# Substitutions in a minibinder against a Bacillus phage portal protein

Target, phage portal protein from Bacillus (possibly a single domain): MRTFYVYDKQTGRYLENVIIFPSYDTKTDNDGNVIEWIPVYKNIPENSTEIPLPQPNWKPVWDGEKWVETITEEELEEINKPQPHKPSEIEKLNALITEMKDKQETLEEENAGLVLSSIKKEMTLELMQEEQSTLVLNLIKGGVL

Starting minibinder: SYFRELIRLALQIPDPELREMELENILEAFAEVRRQSNEERRRAFERRVYRQMRPHLRALIAQ

This is the structural model for those sequences.
Amino acid sequence: MRTFYVYDKQTGRYLENVIIFPSYDTKTDNDGNVIEWIPVYKNIPENSTEIPLPQPNWKPVWDGEKWVETITEEELEEINKPQPHKPSEIEKLNALITEMKDKQETLEEENAGLVLSSIKKEMTLELMQEEQSTLVLNLIKGGVL
Amino acid sequence: SYFRELIRLALQIPDPELREMELENILEAFAEVRRQSNEERRRAFERRVYRQMRPHLRALIAQ
């Protein structure tokens, strides 16, 4: 899949992310067996780039080549309203935030894997239950039960 | 959840290579959704991903 960062046609201001999933062309052998699935991406937004937003960002604008941050010092000051704090406390809090974000990302990856495994098991159990019901029905038809 | 529904659809793809490619696409898409720190934006993005992927996967199942 591919991710595109959509911007306003007139201003270049960042609007949203778009994910595009492939259509597939096939490559076949002489017997007509598919030997390769070739990803083809369609409907790519015209006003978009694959260049990701810089981090951090507030008011990113696409200039035709790169993302440019356009937030003003006044706007940043309003968001960050200065509070005099001891630097060591801020440094400790930032380190904890970074650690928590890393742990969260790891847990989310593990959870996605567990969800996939759980769904595969559910579908396997459904198939086994269908096979069991078919077996019981065949026994009834055969006069065993 | 949208993630569970999309995985369930992808597992119905007959071709095993295409099925694995689409399972990977679902995982990557939801990794992008999770990178969105704003809860409201994340939920809106998740809904858009689902609306795009559901018909895409159904078309691949029909092949």

All structures and changes in binding described here came from computation, not experiment.

## 1. p.Arg48Lys

The substitution p.Arg48Lys, in binder helix 3, came out ahead of the starting design in the prediction. The original had no reliable placement on the target, whereas Lys48 formed a salt bridge with target Glu16 and a hydrogen bond to the backbone of target Asn17. The shorter side chain probably positioned its charge better. This variant became the template.

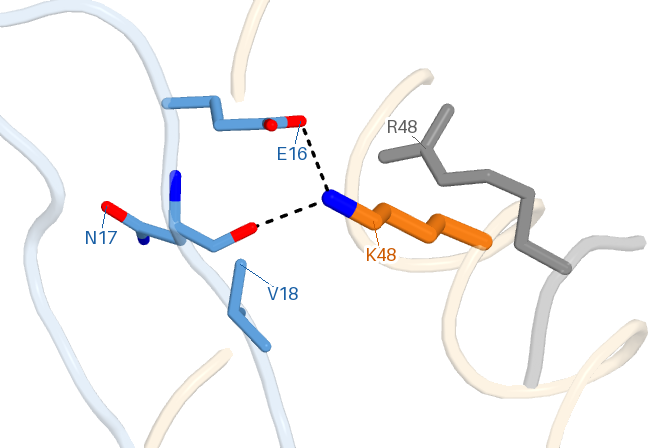
Binder p.Arg48Lys, with the old side chain gray, the new one orange, and target Glu16, Asn17 and Val18 blue. Dashes in these pictures mark polar contacts in a single prediction; the description keeps to bonds found in a majority of the models.

## 2. p.Asn25Tyr

In binder helix 2, p.Asn25Tyr was predicted to be harmful. Asn25 had rested against target Met1 and hydrogen-bonded to its backbone. With tyrosine the docking became uncertain, perhaps because the bulky ring could not reproduce that close polar contact.

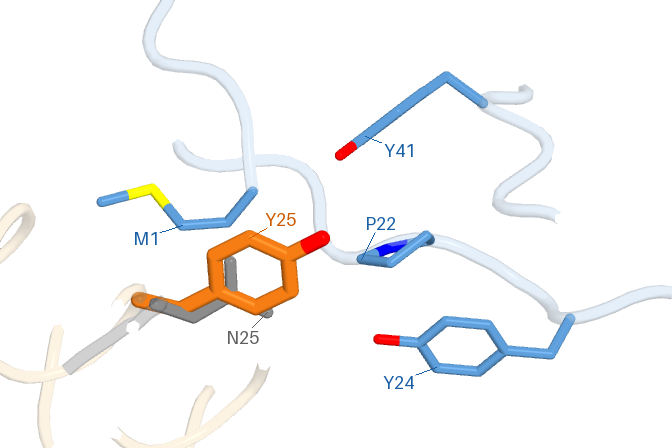
Binder p.Asn25Tyr beside target Met1, Pro22, Tyr24 and Tyr41.

## 3. p.Arg41Trp

The variant with p.Arg41Trp, in binder helix 3, fell far behind in the prediction. Arg41 had donated a hydrogen bond to target Asn57, and with tryptophan no convincing complex emerged. This template may have relied on that bond to hold its position.

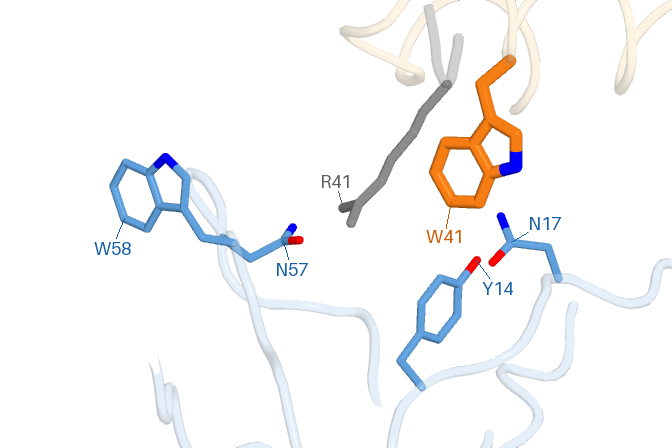
Binder p.Arg41Trp with target Tyr14, Asn17, Asn57 and Trp58.

## 4. p.Gln36Leu

In the loop between binder helices 2 and 3, p.Gln36Leu was predicted to be very helpful. Gln36 had only grazed target Gln55, and leucine merely brushed target Tyr14, Asn17, Leu53 and Asn57, but the binder shifted. Its Arg35 now hydrogen-bonded to the backbone of target Leu53, and the backbones of its Arg35 and Ser37 bonded to target Asn57.

Binder Phe3, Ile7 and Met21 lost their packing against target Ala112, Ile119 and Pro39, respectively. The benefit probably owed more to the reseated loop than to leucine's own contacts. This variant became the template.

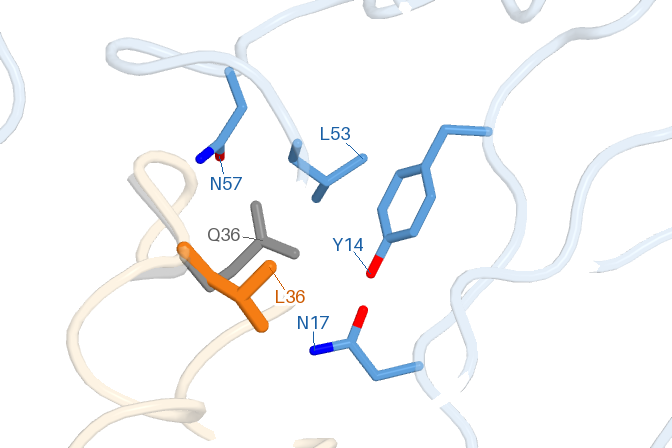
Binder p.Gln36Leu near target Tyr14, Asn17, Leu53 and Asn57, with the old binder superposed on the new pose.

## 5. p.Arg41Trp

Repeated on the Leu36 template, p.Arg41Trp came out ahead in the prediction. Here binder Arg41 had simply leaned on target Tyr14, with no bond to target Asn57 left to lose. The broad indole reached both Tyr14 and Pro60 of the target, while binder Leu36 settled against target Asn17 and binder Val49 against target Ile19.

With the loop now holding target Asn57, position 41 was presumably free to take a hydrophobic role, which would explain the reversal from variant 3. Trp41 joined the template.

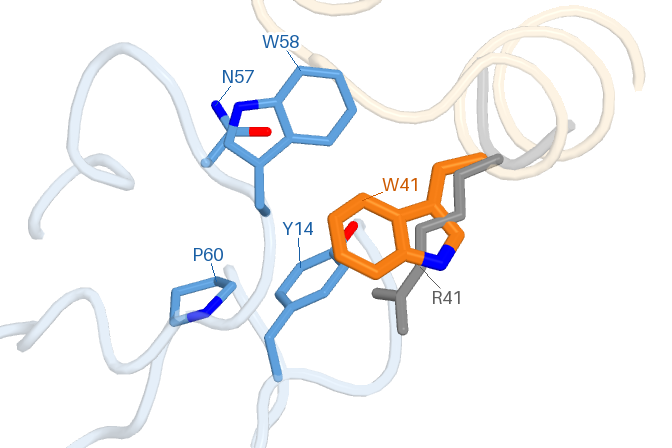
Binder p.Arg41Trp near target Tyr14, Asn57, Trp58 and Pro60, with the old binder superposed on the new pose.

## 6. p.Leu27Ile

The prediction rated p.Leu27Ile, in binder helix 2, harmless but no better. Isoleucine sat against target Leu116, which leucine had scarcely reached. Binder Asn25 and Arg34 gained packing with target Phe21 and Glu109, respectively, while binder Arg35 lost its packing with target Gln55. These changes may have cancelled out, and the template kept Leu27.

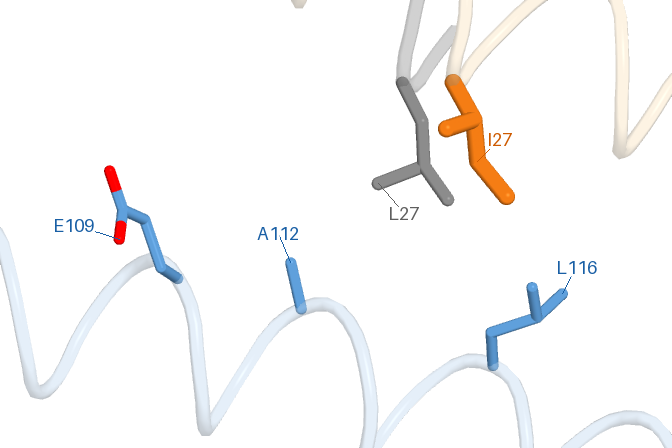
Binder p.Leu27Ile facing target Glu109, Ala112 and Leu116.

## 7. p.Glu32Leu

Also in binder helix 2, p.Glu32Leu was predicted to be very harmful. Glu32 had lain against target Thr3 and hydrogen-bonded to target Tyr5, and the variant had no dependable pose. Leucine's side chain offered nothing to these hydroxyl groups, a likely reason for the loss.

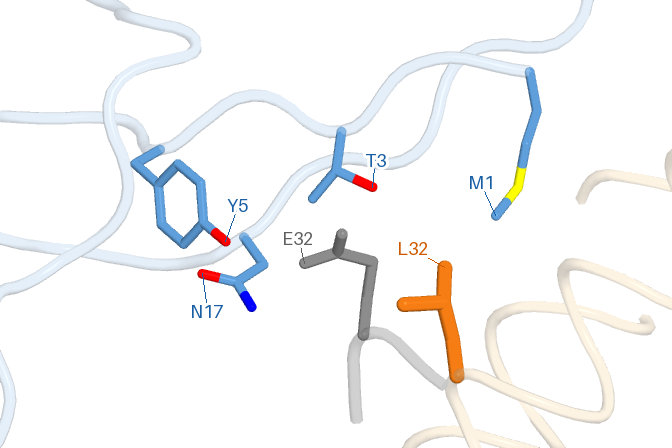
Binder p.Glu32Leu with target Met1, Thr3, Tyr5 and Asn17.

## 8. p.Glu32Asp

At the same binder position, p.Glu32Asp came out about level in the prediction. The shorter acid stayed against target Thr3 and hydrogen-bonded to it in place of target Tyr5. Hydrogen bonds from the binder's Arg35 backbone to target Gln55 and from its Ser37 to target Asn57 were lost. A carboxylate paired with either hydroxyl apparently sufficed, and the template was unchanged.

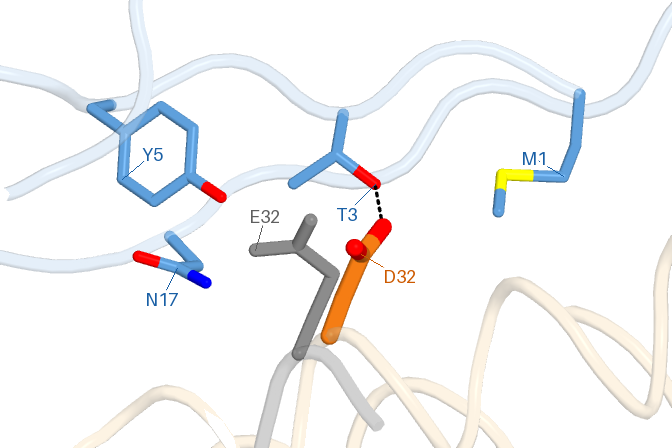
Binder p.Glu32Asp with target Met1, Thr3, Tyr5 and Asn17.

## 9. p.Lys48Arg

The reversion p.Lys48Arg, in helix 3, put the binder far behind in the prediction. Lysine's links to target Glu16 and Asn17 gave way to an uncertain placement, as in the starting design, despite binder Leu36 and Trp41. Since the charge was conserved, the size or geometry of the guanidinium group was the likely problem.

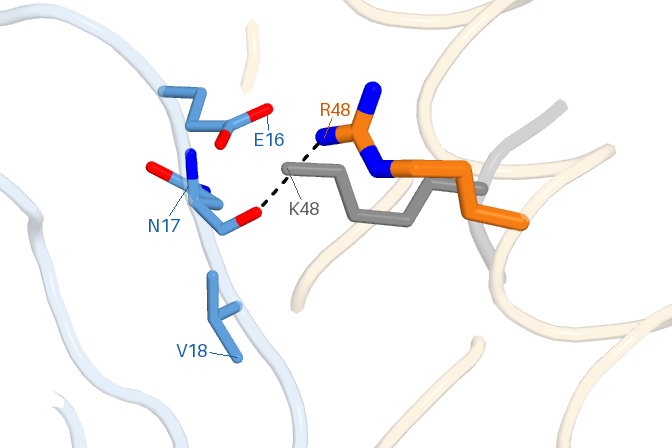
Binder p.Lys48Arg beside target Glu16, Asn17 and Val18.

## 10. p.Glu32Tyr

Back in binder helix 2, p.Glu32Tyr was predicted to do substantial harm. No trustworthy arrangement replaced glutamate's contacts with target Thr3 and Tyr5. Tyrosine can hydrogen-bond, so together with the leucine and aspartate results, this suggested a preference for an acid of modest size.

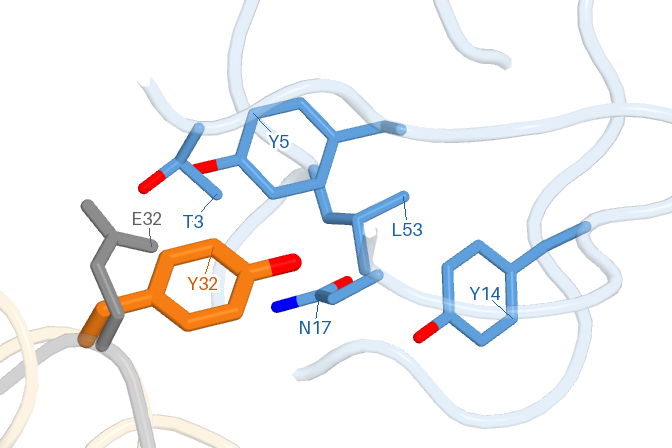
Binder p.Glu32Tyr overlaid on the template's pose, near target Thr3, Tyr5, Tyr14, Asn17 and Leu53.

## 11. p.Gln52Val

With p.Gln52Val in helix 3, the binder came out behind in the prediction. Valine preserved glutamine's contact with target Phe21, and binder Asn25 also reached that ring, but the hydrogen bond to the backbone of target Ile19 disappeared. That loss, possibly with valine's low helix propensity, seemed to outweigh the extra packing.

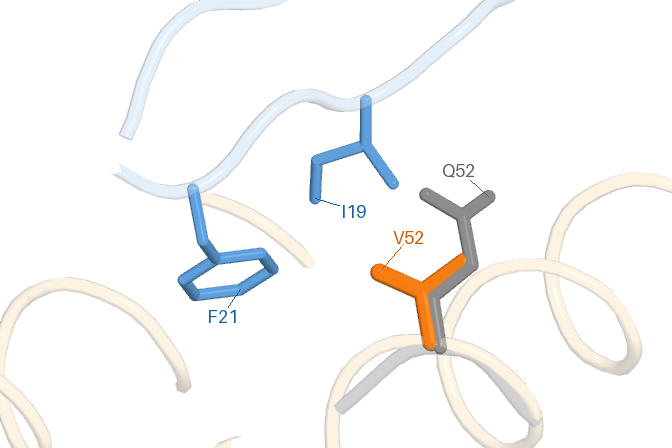
Binder p.Gln52Val near target Ile19 and Phe21, with the old binder superposed on the new pose.

## 12. p.Ser37Asp

The binder loop substitution p.Ser37Asp was predicted to be severely harmful. Ser37 had nestled against target Asn57 and Trp58, hydrogen-bonding to Asn57 through both backbone and side chain. The aspartate variant could not be placed with confidence. Its larger, charged side chain, unable to donate a hydrogen bond, probably disrupted this tight network.

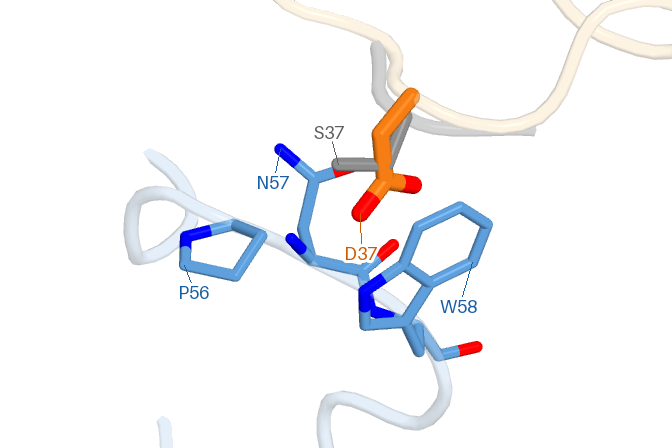
Binder p.Ser37Asp overlaid on the template's pose, near target Pro56, Asn57 and Trp58.

## 13. p.Leu36Met

In the same binder loop, p.Leu36Met came out far behind in the prediction. Leucine had rested on target Asn17, whereas methionine only skimmed it and target Gln55. Binder Arg35 lost its backbone hydrogen bonds to target Gln55 and Asn57, along with its packing against Gln55.

Binder Ser37 gained a hydrogen bond to target Gln55, and binder Met21 and Arg34 gained packing with target Pro39 and Glu109, respectively. These did not compensate, perhaps because flexible methionine supported the neighbouring backbone less well.

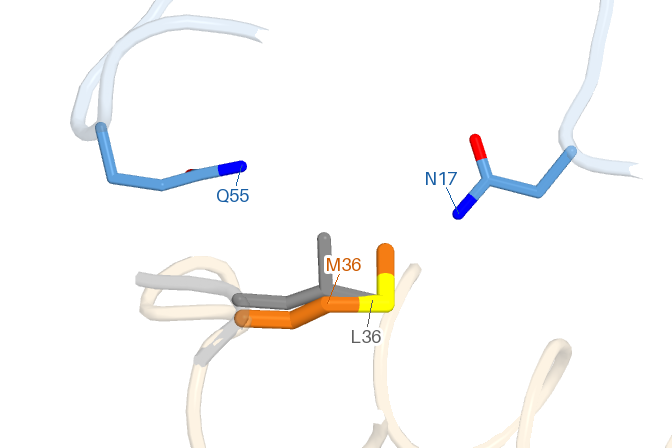
Binder p.Leu36Met near target Asn17 and Gln55, with the old binder superposed on the new pose.

## 14. p.Arg35Gln

At the end of binder helix 2, p.Arg35Gln was predicted to be harmful. Glutamine's backbone still bonded to target Gln55 and Asn57, but arginine's hydrogen bond to the target Leu53 backbone and its packing against Gln55 were gone. The long side chain thus appeared to contribute in its own right.

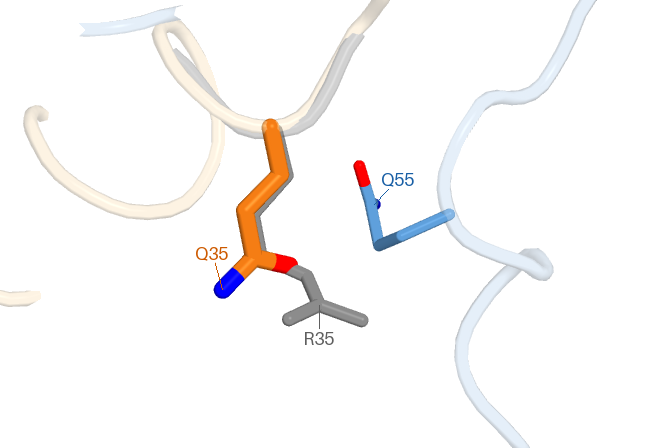
Binder p.Arg35Gln near target Gln55, with the old binder superposed on the new pose.

## 15. p.Leu36Val

The prediction placed p.Leu36Val, in the binder loop, far behind the template. Where leucine had reached target Asn17, valine left the docking unresolved. Glutamine and methionine had also trailed leucine, so its particular length and branching probably mattered more than hydrophobicity alone.

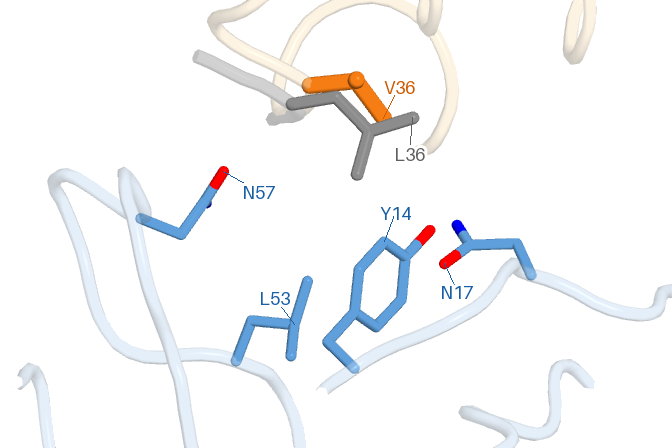
Binder p.Leu36Val overlaid on the template's pose, near target Tyr14, Asn17, Leu53 and Asn57.

## 16. p.His56Met

In binder helix 3, p.His56Met came out behind in the prediction. Both side chains lay against target Phe21, but the binder moved. Its Arg35 gained contact with target Pro52, while its Asp15 lost both hydrogen bonding and packing with target Trp37, and its Leu18 left target Tyr24. These losses may account for the result, although the local contacts did not explain the shift.

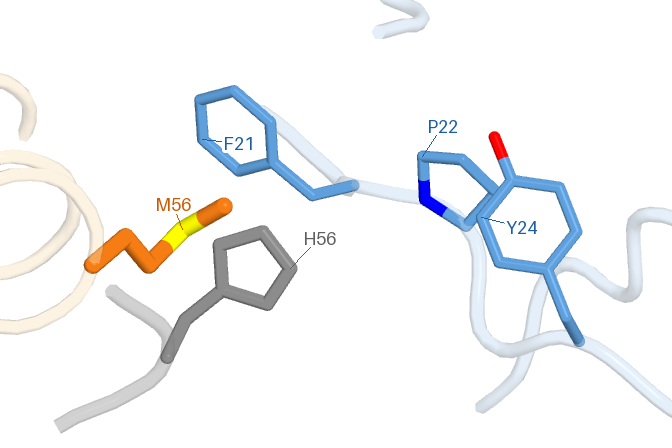
Binder p.His56Met beside target Phe21, Pro22 and Tyr24.

## 17. p.Met53Ile

The substitution p.Met53Ile, in binder helix 3, was predicted to be essentially neutral. Isoleucine met target Phe21 as methionine had, suggesting that either hydrophobic shape would serve. Binder Gln52 transferred its packing from target Phe21 to Ile19, binder Asn25 picked up Phe21, and binder Ser37 lost a hydrogen bond to target Asn57. The template kept Met53.

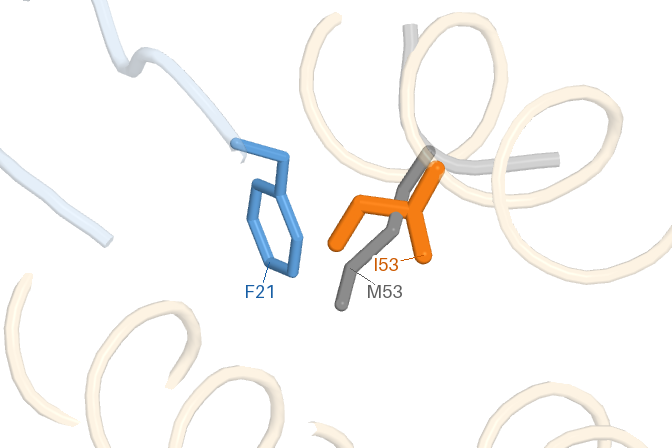
Binder p.Met53Ile beside target Phe21.

## What the target wants from a binder

The best design was variant 5, which carried p.Gln36Leu, p.Arg41Trp and p.Arg48Lys. It came out far ahead of the start in the prediction, with a confidently modelled interface.

Its sequence: SYFRELIRLALQIPDPELREMELENILEAFAEVRRLSNEEWRRAFERKVYRQMRPHLRALIAQ

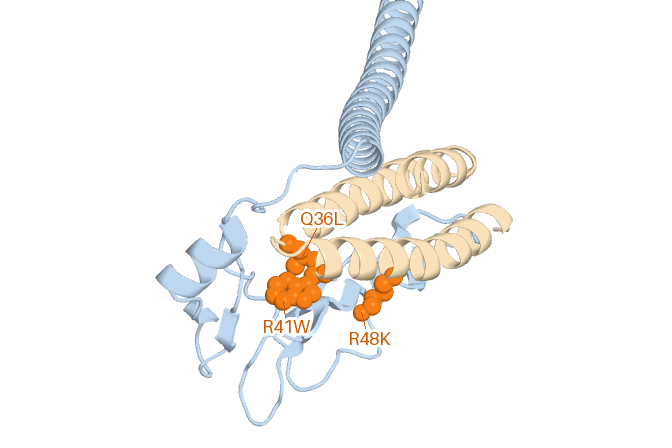
The final complex, with the target pale blue, the binder pale orange and the side chains that differ from the start as orange spheres.

The predictions favored a closely fitted binder loop: arginine at 35 to reach the target Leu53 backbone, leucine at 36 against target Asn17, and serine at 37 bonded to target Asn57. Tryptophan at binder position 41, against target Tyr14 and Pro60, helped only once Leu36 was present.

Along the target's strands and N terminus, they favored polar binder residues of suitable reach: lysine at 48 for target Glu16, glutamate or aspartate at 32 near target Thr3 and Tyr5, and amides at 25 and 52 for the target backbone. Beside target Phe21, histidine was preferred to methionine at binder position 56, while positions 27 and 53 tolerated isoleucine.

The predictions argued against replacing those polar binder residues with hydrophobic or aromatic ones, putting aspartate at 37, or shortening Arg35 to glutamine. Even conservative substitutions at binder positions 36 and 48 carried large predicted costs.